The starting design is an antibody Fv that sits against a bacterial STAS domain-containing protein, its light chain on a helix and its heavy chain mostly over the neighbouring loops. All structures and effects described here come from computation, not from experiment.

Target: MTGPMPQVTTFAIRGPLARADLPALYERFCDMLHASDADVVLCDVGGIAPDAVAIDALARMQLAAQRNRCQVRLRNASLPLLQLVGFMGLSDVLPDGR

Starting design: VH: EVQLVQSGAEVKKPGESLKISCKGSGYSPTLHNIGWVRQMPGKGLEWMGMIRTYNSFTRYSPSFQGQVTISADKSITTAYLQWSSLKASDTAMYYCARPHNPFNENGDAPWGQGTLVTVSS VL: DIVMTQTPLSSPVTLGQPASISCRSSQSLLSASGENFLSWLQQRPGQPPRLLIYKASERASGVPDRFSGSGAGTDFTLKISRVEAEDVGVYYCMQIRKHPLTFGGGTKVEIK

Backbone model:
Amino acid sequence: MTGPMPQVTTFAIRGPLARADLPALYERFCDMLHASDADVVLCDVGGIAPDAVAIDALARMQLAAQRNRCQVRLRNASLPLLQLVGFMGLSDVLPDGR
Amino acid sequence: EVQLVQSGAEVKKPGESLKISCKGSGYSPTLHNIGWVRQMPGKGLEWMGMIRTYNSFTRYSPSFQGQVTISADKSITTAYLQWSSLKASDTAMYYCARPHNPFNENGDAPWGQGTLVTVSS
Amino acid sequence: DIVMTQTPLSSPVTLGQPASISCRSSQSLLSASGENFLSWLQQRPGQPPRLLIYKASERASGVPDRFSGSGAGTDFTLKISRVEAEDVGVYYCMQIRKHPLTFGGGTKVEIK
């Protein structure tokens, strides 16, 4: 492979999430962003429930990624979670990375 | 294995401009992230900053912000370190390197051979 | 900035004997996921640096097993179990926990 290619890394969220988990989750995510300097993060969300805590977590992670010129893409997202992301108007910034 | 090949040594006068290069070669010449490191004569290593060559996003160490420009030309797999006005204190060896990504277990972290820059009257 | 402090500045050693290099950081390098974001580099005379150890204890590809890293948080150690002539050079610790990345001042290993 020649020419420019994005650096891709992965990040897994171990479900289920409670609001108390969010500070540690956010710190782990930011550590990964800084250490990898990746262009794309494939975020595995297969273990999380489609609720307000999940949306809060993903929105904050997306903002941190955006500040670092990094795109978050969701992997293993349930249909209810994708529907909730779409309902909240976040599909453009949290695309399904299939 | 990727090699990073840097441009040759430079002898310059204070006030002159300079652009040195770091080119990817070998099996997969893609640069990915490229960092620049200064080593003044007889001294240790100093991180200057880096570029993600995919989208030209740059980070500078605060002491080098505004002192140098880091850039890349993706079409020829080359990254650059550039001064608009050299000072005698810029005399040093300059290395390019792919920063190791600890989340990529099989990633390599090649270093270029270095470019000696000498700035004197 | 995270300040990295190495000791000793110079480590003269007899061939075949061990060497031990210490690195201390001004802030913890332990991530929330349990990784220590500390690397060790070797710079042989006249050569560019090369990666020896990452995540405090993992050997990079092609690095002999006589090199080992240990430690966590703010205190780290690089050991060479039996120093060989090719191990002469300067060794640097480097943190990647926070930008800007920073290096220790270096430790010169030489044969006495």

Binder residues carry H: or L: for the heavy or light chain, and target residues have no prefix. Numbering runs sequentially along each chain and follows no antibody scheme.

On the helix, L:A32 and L:S33 lie against R28, L:R97 pairs with D31, and the rings of L:F37 and H:F103 meet A35. Just beyond it, D37 forms salt bridges with H:R52 and H:R59 of CDR-H2. From the same CDR, H:F57 rests on R69 and H:Y54 reaches the target's N-terminal segment.

The first variant, H:Y54F, is predicted to be neutral and is not kept. Without its hydroxyl, the ring loses P4 but still lies against M5, P6 and D39, which suggests that the hydroxyl adds little.

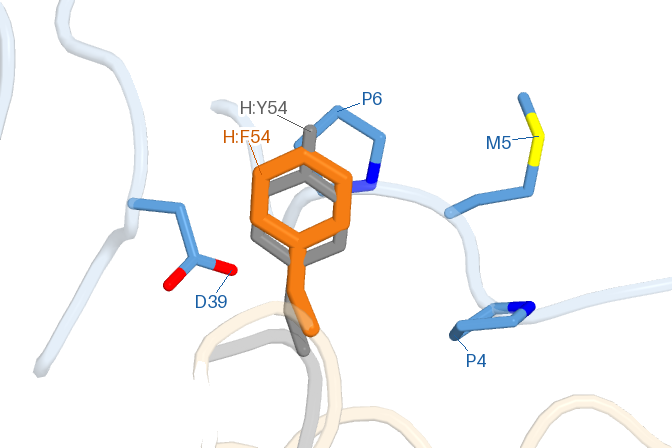
H:Y54F beside P4, M5, P6 and D39, with the old side chain in gray, the new one in orange and target residues in blue. The close-ups each come from a single predicted structure, whose polar contacts are dashed; only those that persist from model to model count as bonds in the text.

With L:H99K in CDR-L3, predicted binding is improved, and this variant becomes the working design. The histidine hydrogen-bonds to D37 and to the backbone of the target's H34. Lysine keeps the backbone bond and meets D37 in a salt bridge. The added charge may help, although the surroundings also shift: H:R52 gives up its salt bridge and backbone hydrogen bond to D37, and H:R59 no longer packs against that residue.

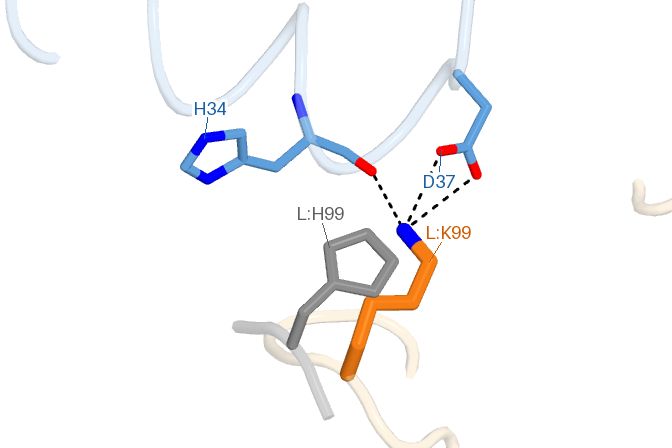
L:H99K with target residues H34 and D37.

Combining H:R52L with L:F37S is predicted to be strongly deleterious. In the working design, H:R52 hydrogen-bonds to the backbone of A38, N68 and R69 and pairs with D39, while L:F37 in CDR-L1 covers A35. The variant cannot be placed reliably on the target. Leucine has no side-chain donors and serine offers little nonpolar surface, so either change could be responsible.

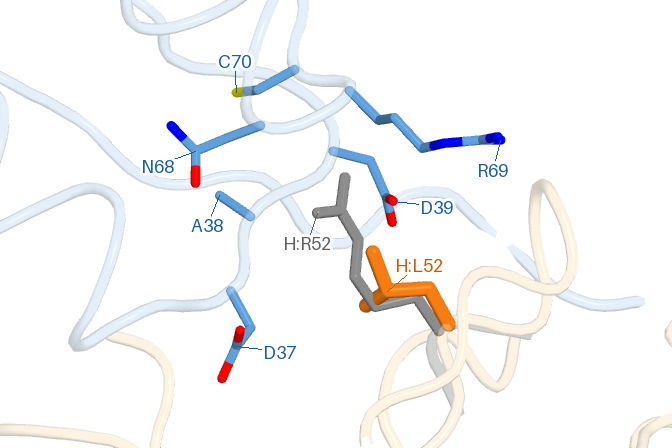
H:R52L laid onto the working design's pose, near D37, A38, D39, N68 and R69.

The pair H:H32F and H:R52V comes out far behind in the prediction. H:H32 in CDR-H1 ordinarily touches M5 and hydrogen-bonds to its backbone. No dependable pose emerges for the variant, but neither new side chain can form hydrogen bonds, and valine lacks the reach and charge of arginine. Lost polar contacts are a plausible cause, with the share of each change unknown.

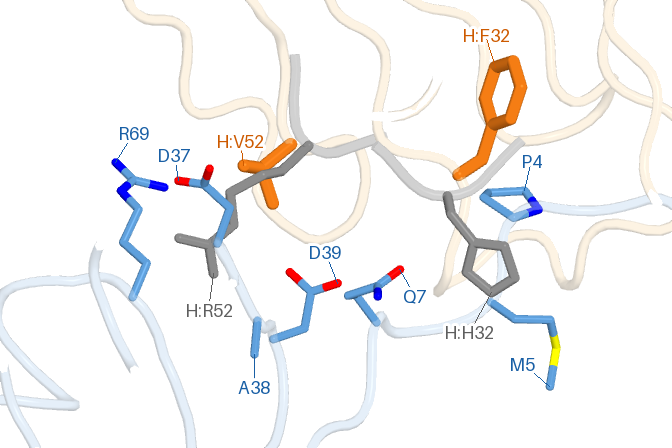
H:H32F and H:R52V laid onto the working design's pose, with P4, M5, Q7, D37, A38, D39 and R69.

The modelled interface deteriorates with H:T53W in CDR-H2. Threonine only grazes P4, whereas tryptophan rests against it. Elsewhere, H:T30 loses M5, L:S33 loses R28, and H:R52 switches its salt bridge from D39 to D37. The bulky indole seems to gain its contact at the cost of disturbing the wider fit.

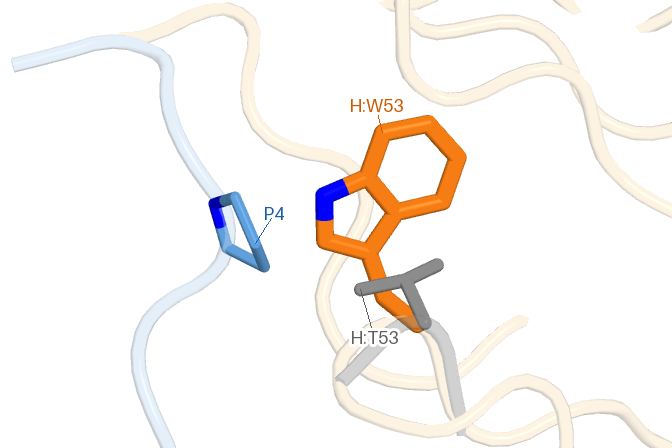
H:T53W next to P4.

H:L31S in CDR-H1 leaves predicted binding unchanged. Leucine has no persistent contact here, while the serine hydrogen-bonds to the backbone of M5, and H:N33 gains bonds to Q7 and the S36 backbone. Polar groups must shed water before they pair, which may explain why these bonds bring no net gain. The leucine stays.

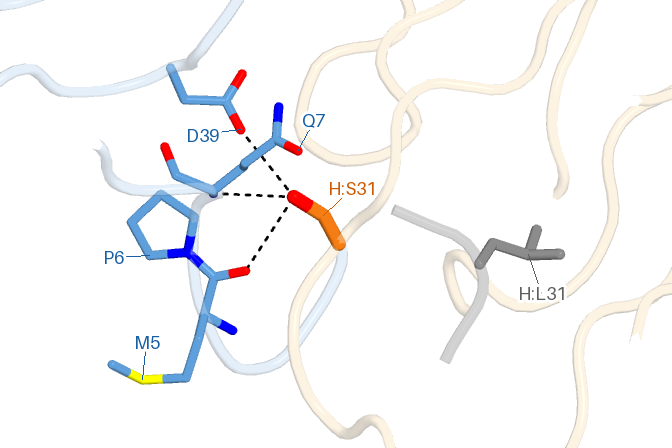
H:L31S near M5, P6, Q7 and D39, with the earlier binder laid onto the variant's pose.

The change L:I96L in CDR-L3 is predicted to be neutral and is set aside. Both isomers merely brush A35. Contacts of H:P102 with A35 and of L:S31 with D31 disappear without evident cost. With so little of the side chain engaged, its branching probably matters little.

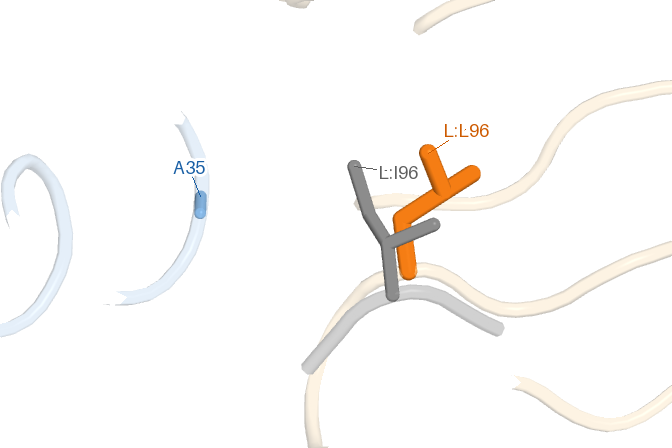
L:I96L beside A35.

A variant carrying H:N33Y and H:F103Y comes out level in the prediction. In CDR-H1, H:Y33 trades a hydrogen bond to the D37 backbone for packing against that residue. In CDR-H3, H:Y103 keeps M32 and A35 and extends to S36. Neighbours adjust too, with H:N101 bonding to the S36 backbone and H:T30 leaving M5. Gains and losses may cancel, and neither change is carried forward.

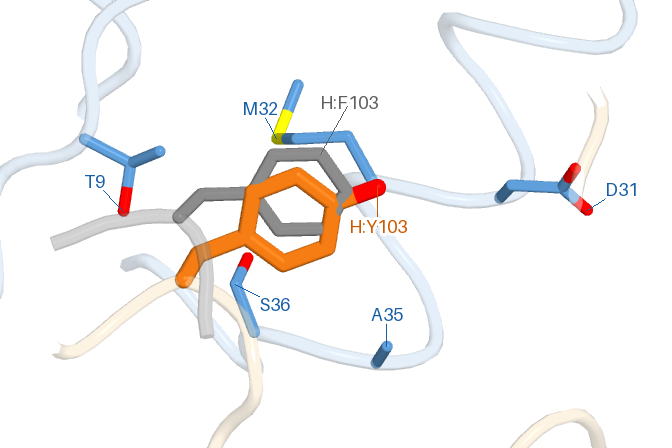
H:F103Y among T9, D31, M32, A35 and S36.

With H:P29F and L:S31T together, the modelled interface improves greatly, and both enter the working design. Neither proline nor phenylalanine at H:29 holds a steady target contact in this comparison, and threonine at L:31 lies against D31 as serine does. The differences appear along CDR-H1: H:T30 exchanges packing on M5 for a hydrogen bond to its backbone, H:L31 settles against M5, and H:N33 bonds to Q7. Replacing the constrained proline may let this loop reseat, while the threonine methyl may refine the fit on the helix. Neither change is tested alone, so the credit belongs to the pair.

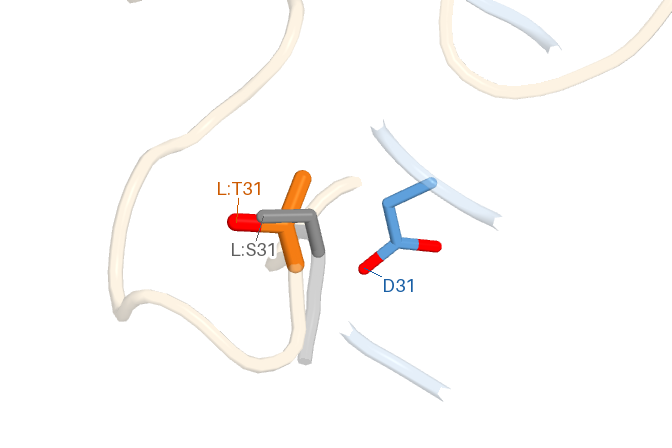
L:S31T against D31.

Predicted binding is unchanged when H:L31Q is combined with L:K99N, and the working design stays as it is. Glutamine touches P6 as well as M5. Asparagine gives up the lysine's salt bridge and hydrogen bond and simply rests against the target's H34, which gains hydrogen bonds from the backbones of L:I96 and L:R97. These additions may compensate, so a charge at L:99 does not appear indispensable.

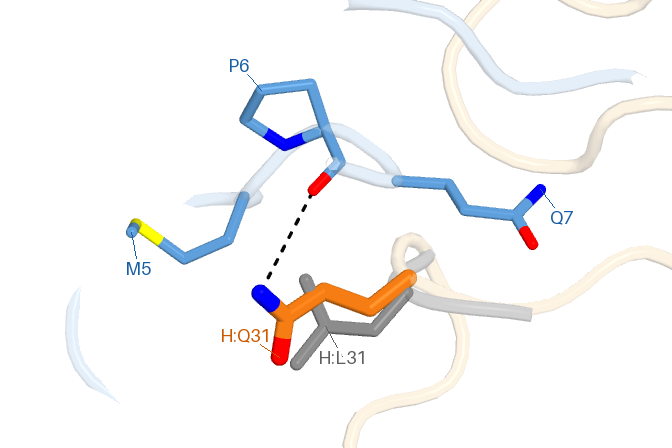
H:L31Q alongside M5, P6 and Q7.

The variant with H:Y54V and L:T31R is predicted to bind far worse. Tyrosine spans P4, M5, P6 and D39, and threonine sits against D31, but the new contacts are unknown because the variant finds no reliable placement. Valine may be too small to replace the ring. Arginine, despite a charge complementary to D31, may be too large for its site. The two effects cannot be separated.

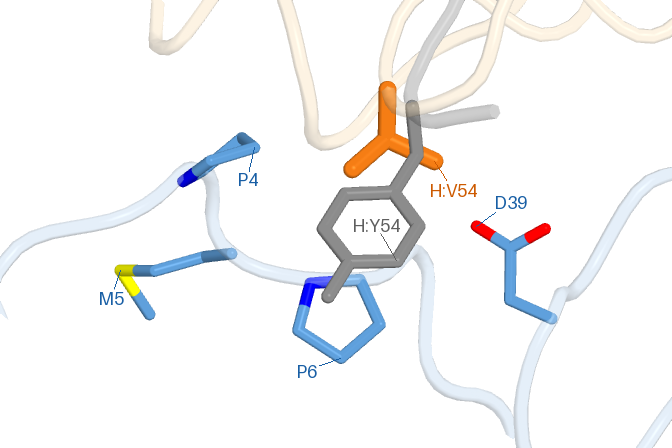
H:Y54V with P4, M5, P6 and D39.

On its own, H:F57R sharply reduces predicted binding. The phenylalanine lies against R69, and with arginine in its place the complex is no longer modelled with confidence. A likely reason is that the change removes a flat packing surface while putting positive charge beside R69, in a CDR that already carries H:R52 and H:R59.

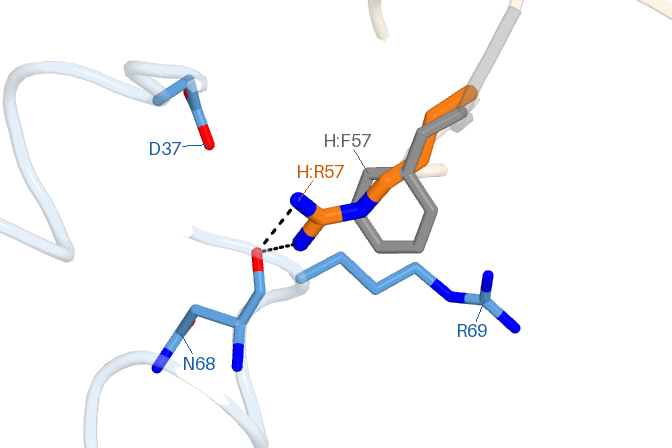
H:F57R near D37, N68 and R69.

H:R52S is predicted to be deleterious. In the current working design, the arginine pairs with both D37 and D39 and hydrogen-bonds to the backbone of D37, A38, N68 and R69, bridging two target loops. Serine offers only a hydrogen bond to D39, and H:N33 also loses its bonds to Q7 and S36. A short polar side chain apparently cannot span this site.

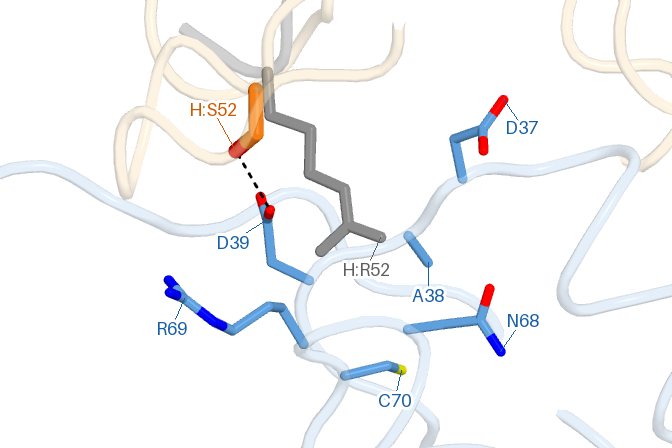
H:R52S among D37, A38, D39, N68, R69 and C70.

For L:S33Y in CDR-L1, the prediction is neutral, and serine is retained. Tyrosine keeps the contact with R28 and reaches on to D31 and M32, but H:F103 loses D31 and H:N33 loses its bond to the S36 backbone. The larger ring seems to redistribute contact along the helix without improving the overall fit.

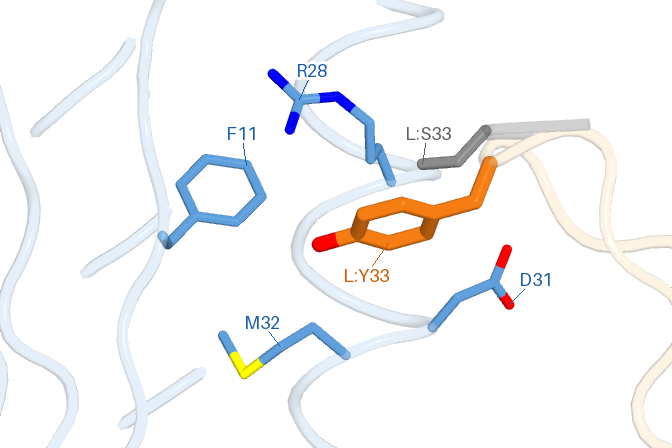
L:S33Y with F11, R28, D31 and M32.

The charge-preserving change H:R52K comes out behind in the prediction. Lysine still touches D37 and bonds to the backbone of A38, N68 and R69, but the salt bridges and the bond to the D37 backbone are gone. H:N33 again loses Q7 and S36, and H:R59 loses its packing against D37. A compact ammonium group probably cannot serve all the partners that a broad, planar guanidinium reaches at once.

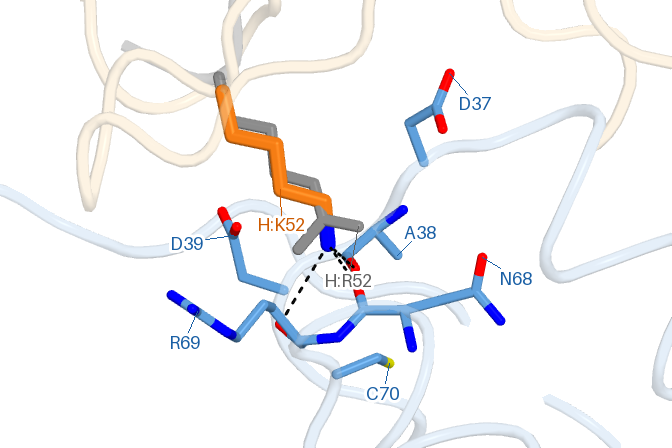
H:R52K among D37, A38, D39, N68, R69 and C70.

The best design of the series carries L:H99K, H:P29F and L:S31T. It is predicted to bind far better than the start, and its interface is modelled with moderate confidence.

Final design: VH: EVQLVQSGAEVKKPGESLKISCKGSGYSFTLHNIGWVRQMPGKGLEWMGMIRTYNSFTRYSPSFQGQVTISADKSITTAYLQWSSLKASDTAMYYCARPHNPFNENGDAPWGQGTLVTVSS VL: DIVMTQTPLSSPVTLGQPASISCRSSQSLLTASGENFLSWLQQRPGQPPRLLIYKASERASGVPDRFSGSGAGTDFTLKISRVEAEDVGVYYCMQIRKKPLTFGGGTKVEIK

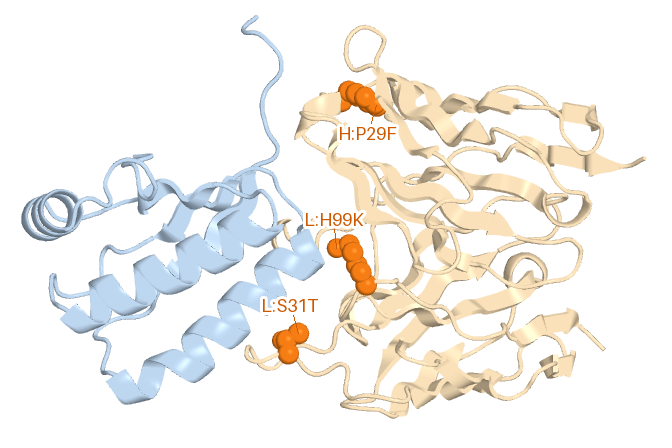
The whole final complex, with the target in pale blue, the binder in pale orange and the side chains that differ from the start as orange spheres.

Against this target, the predictions favor a binder centred on the acidic loop from D37 to D39 and the adjacent backbone of N68 and R69. Arginine at H:52 is the clearest preference, since neither serine nor lysine matches it. H:R59 and L:K99 add salt bridges to D37. At L:99, lysine is favored over histidine, although asparagine is tolerated alongside H:L31Q.

Around this polar centre, the favored design places aromatic rings: phenylalanine at H:57 against R69, and tyrosine or phenylalanine at H:54 against M5 and P6. H:F103 and L:F37 cover A35, though their individual contributions are not isolated. Phenylalanine at H:29 and threonine at L:31 are favored as a pair, accompanied by closer engagement of CDR-H1 with M5 and Q7.

The predictions argue against arginine at H:57, tryptophan at H:53 and any of the tested replacements of H:R52, as well as valine at H:54 combined with arginine at L:31. Extra contacts at H:31 or L:33 bring no predicted gain, so preserving the arginine's network and the rings around it takes priority over adding contacts at those positions.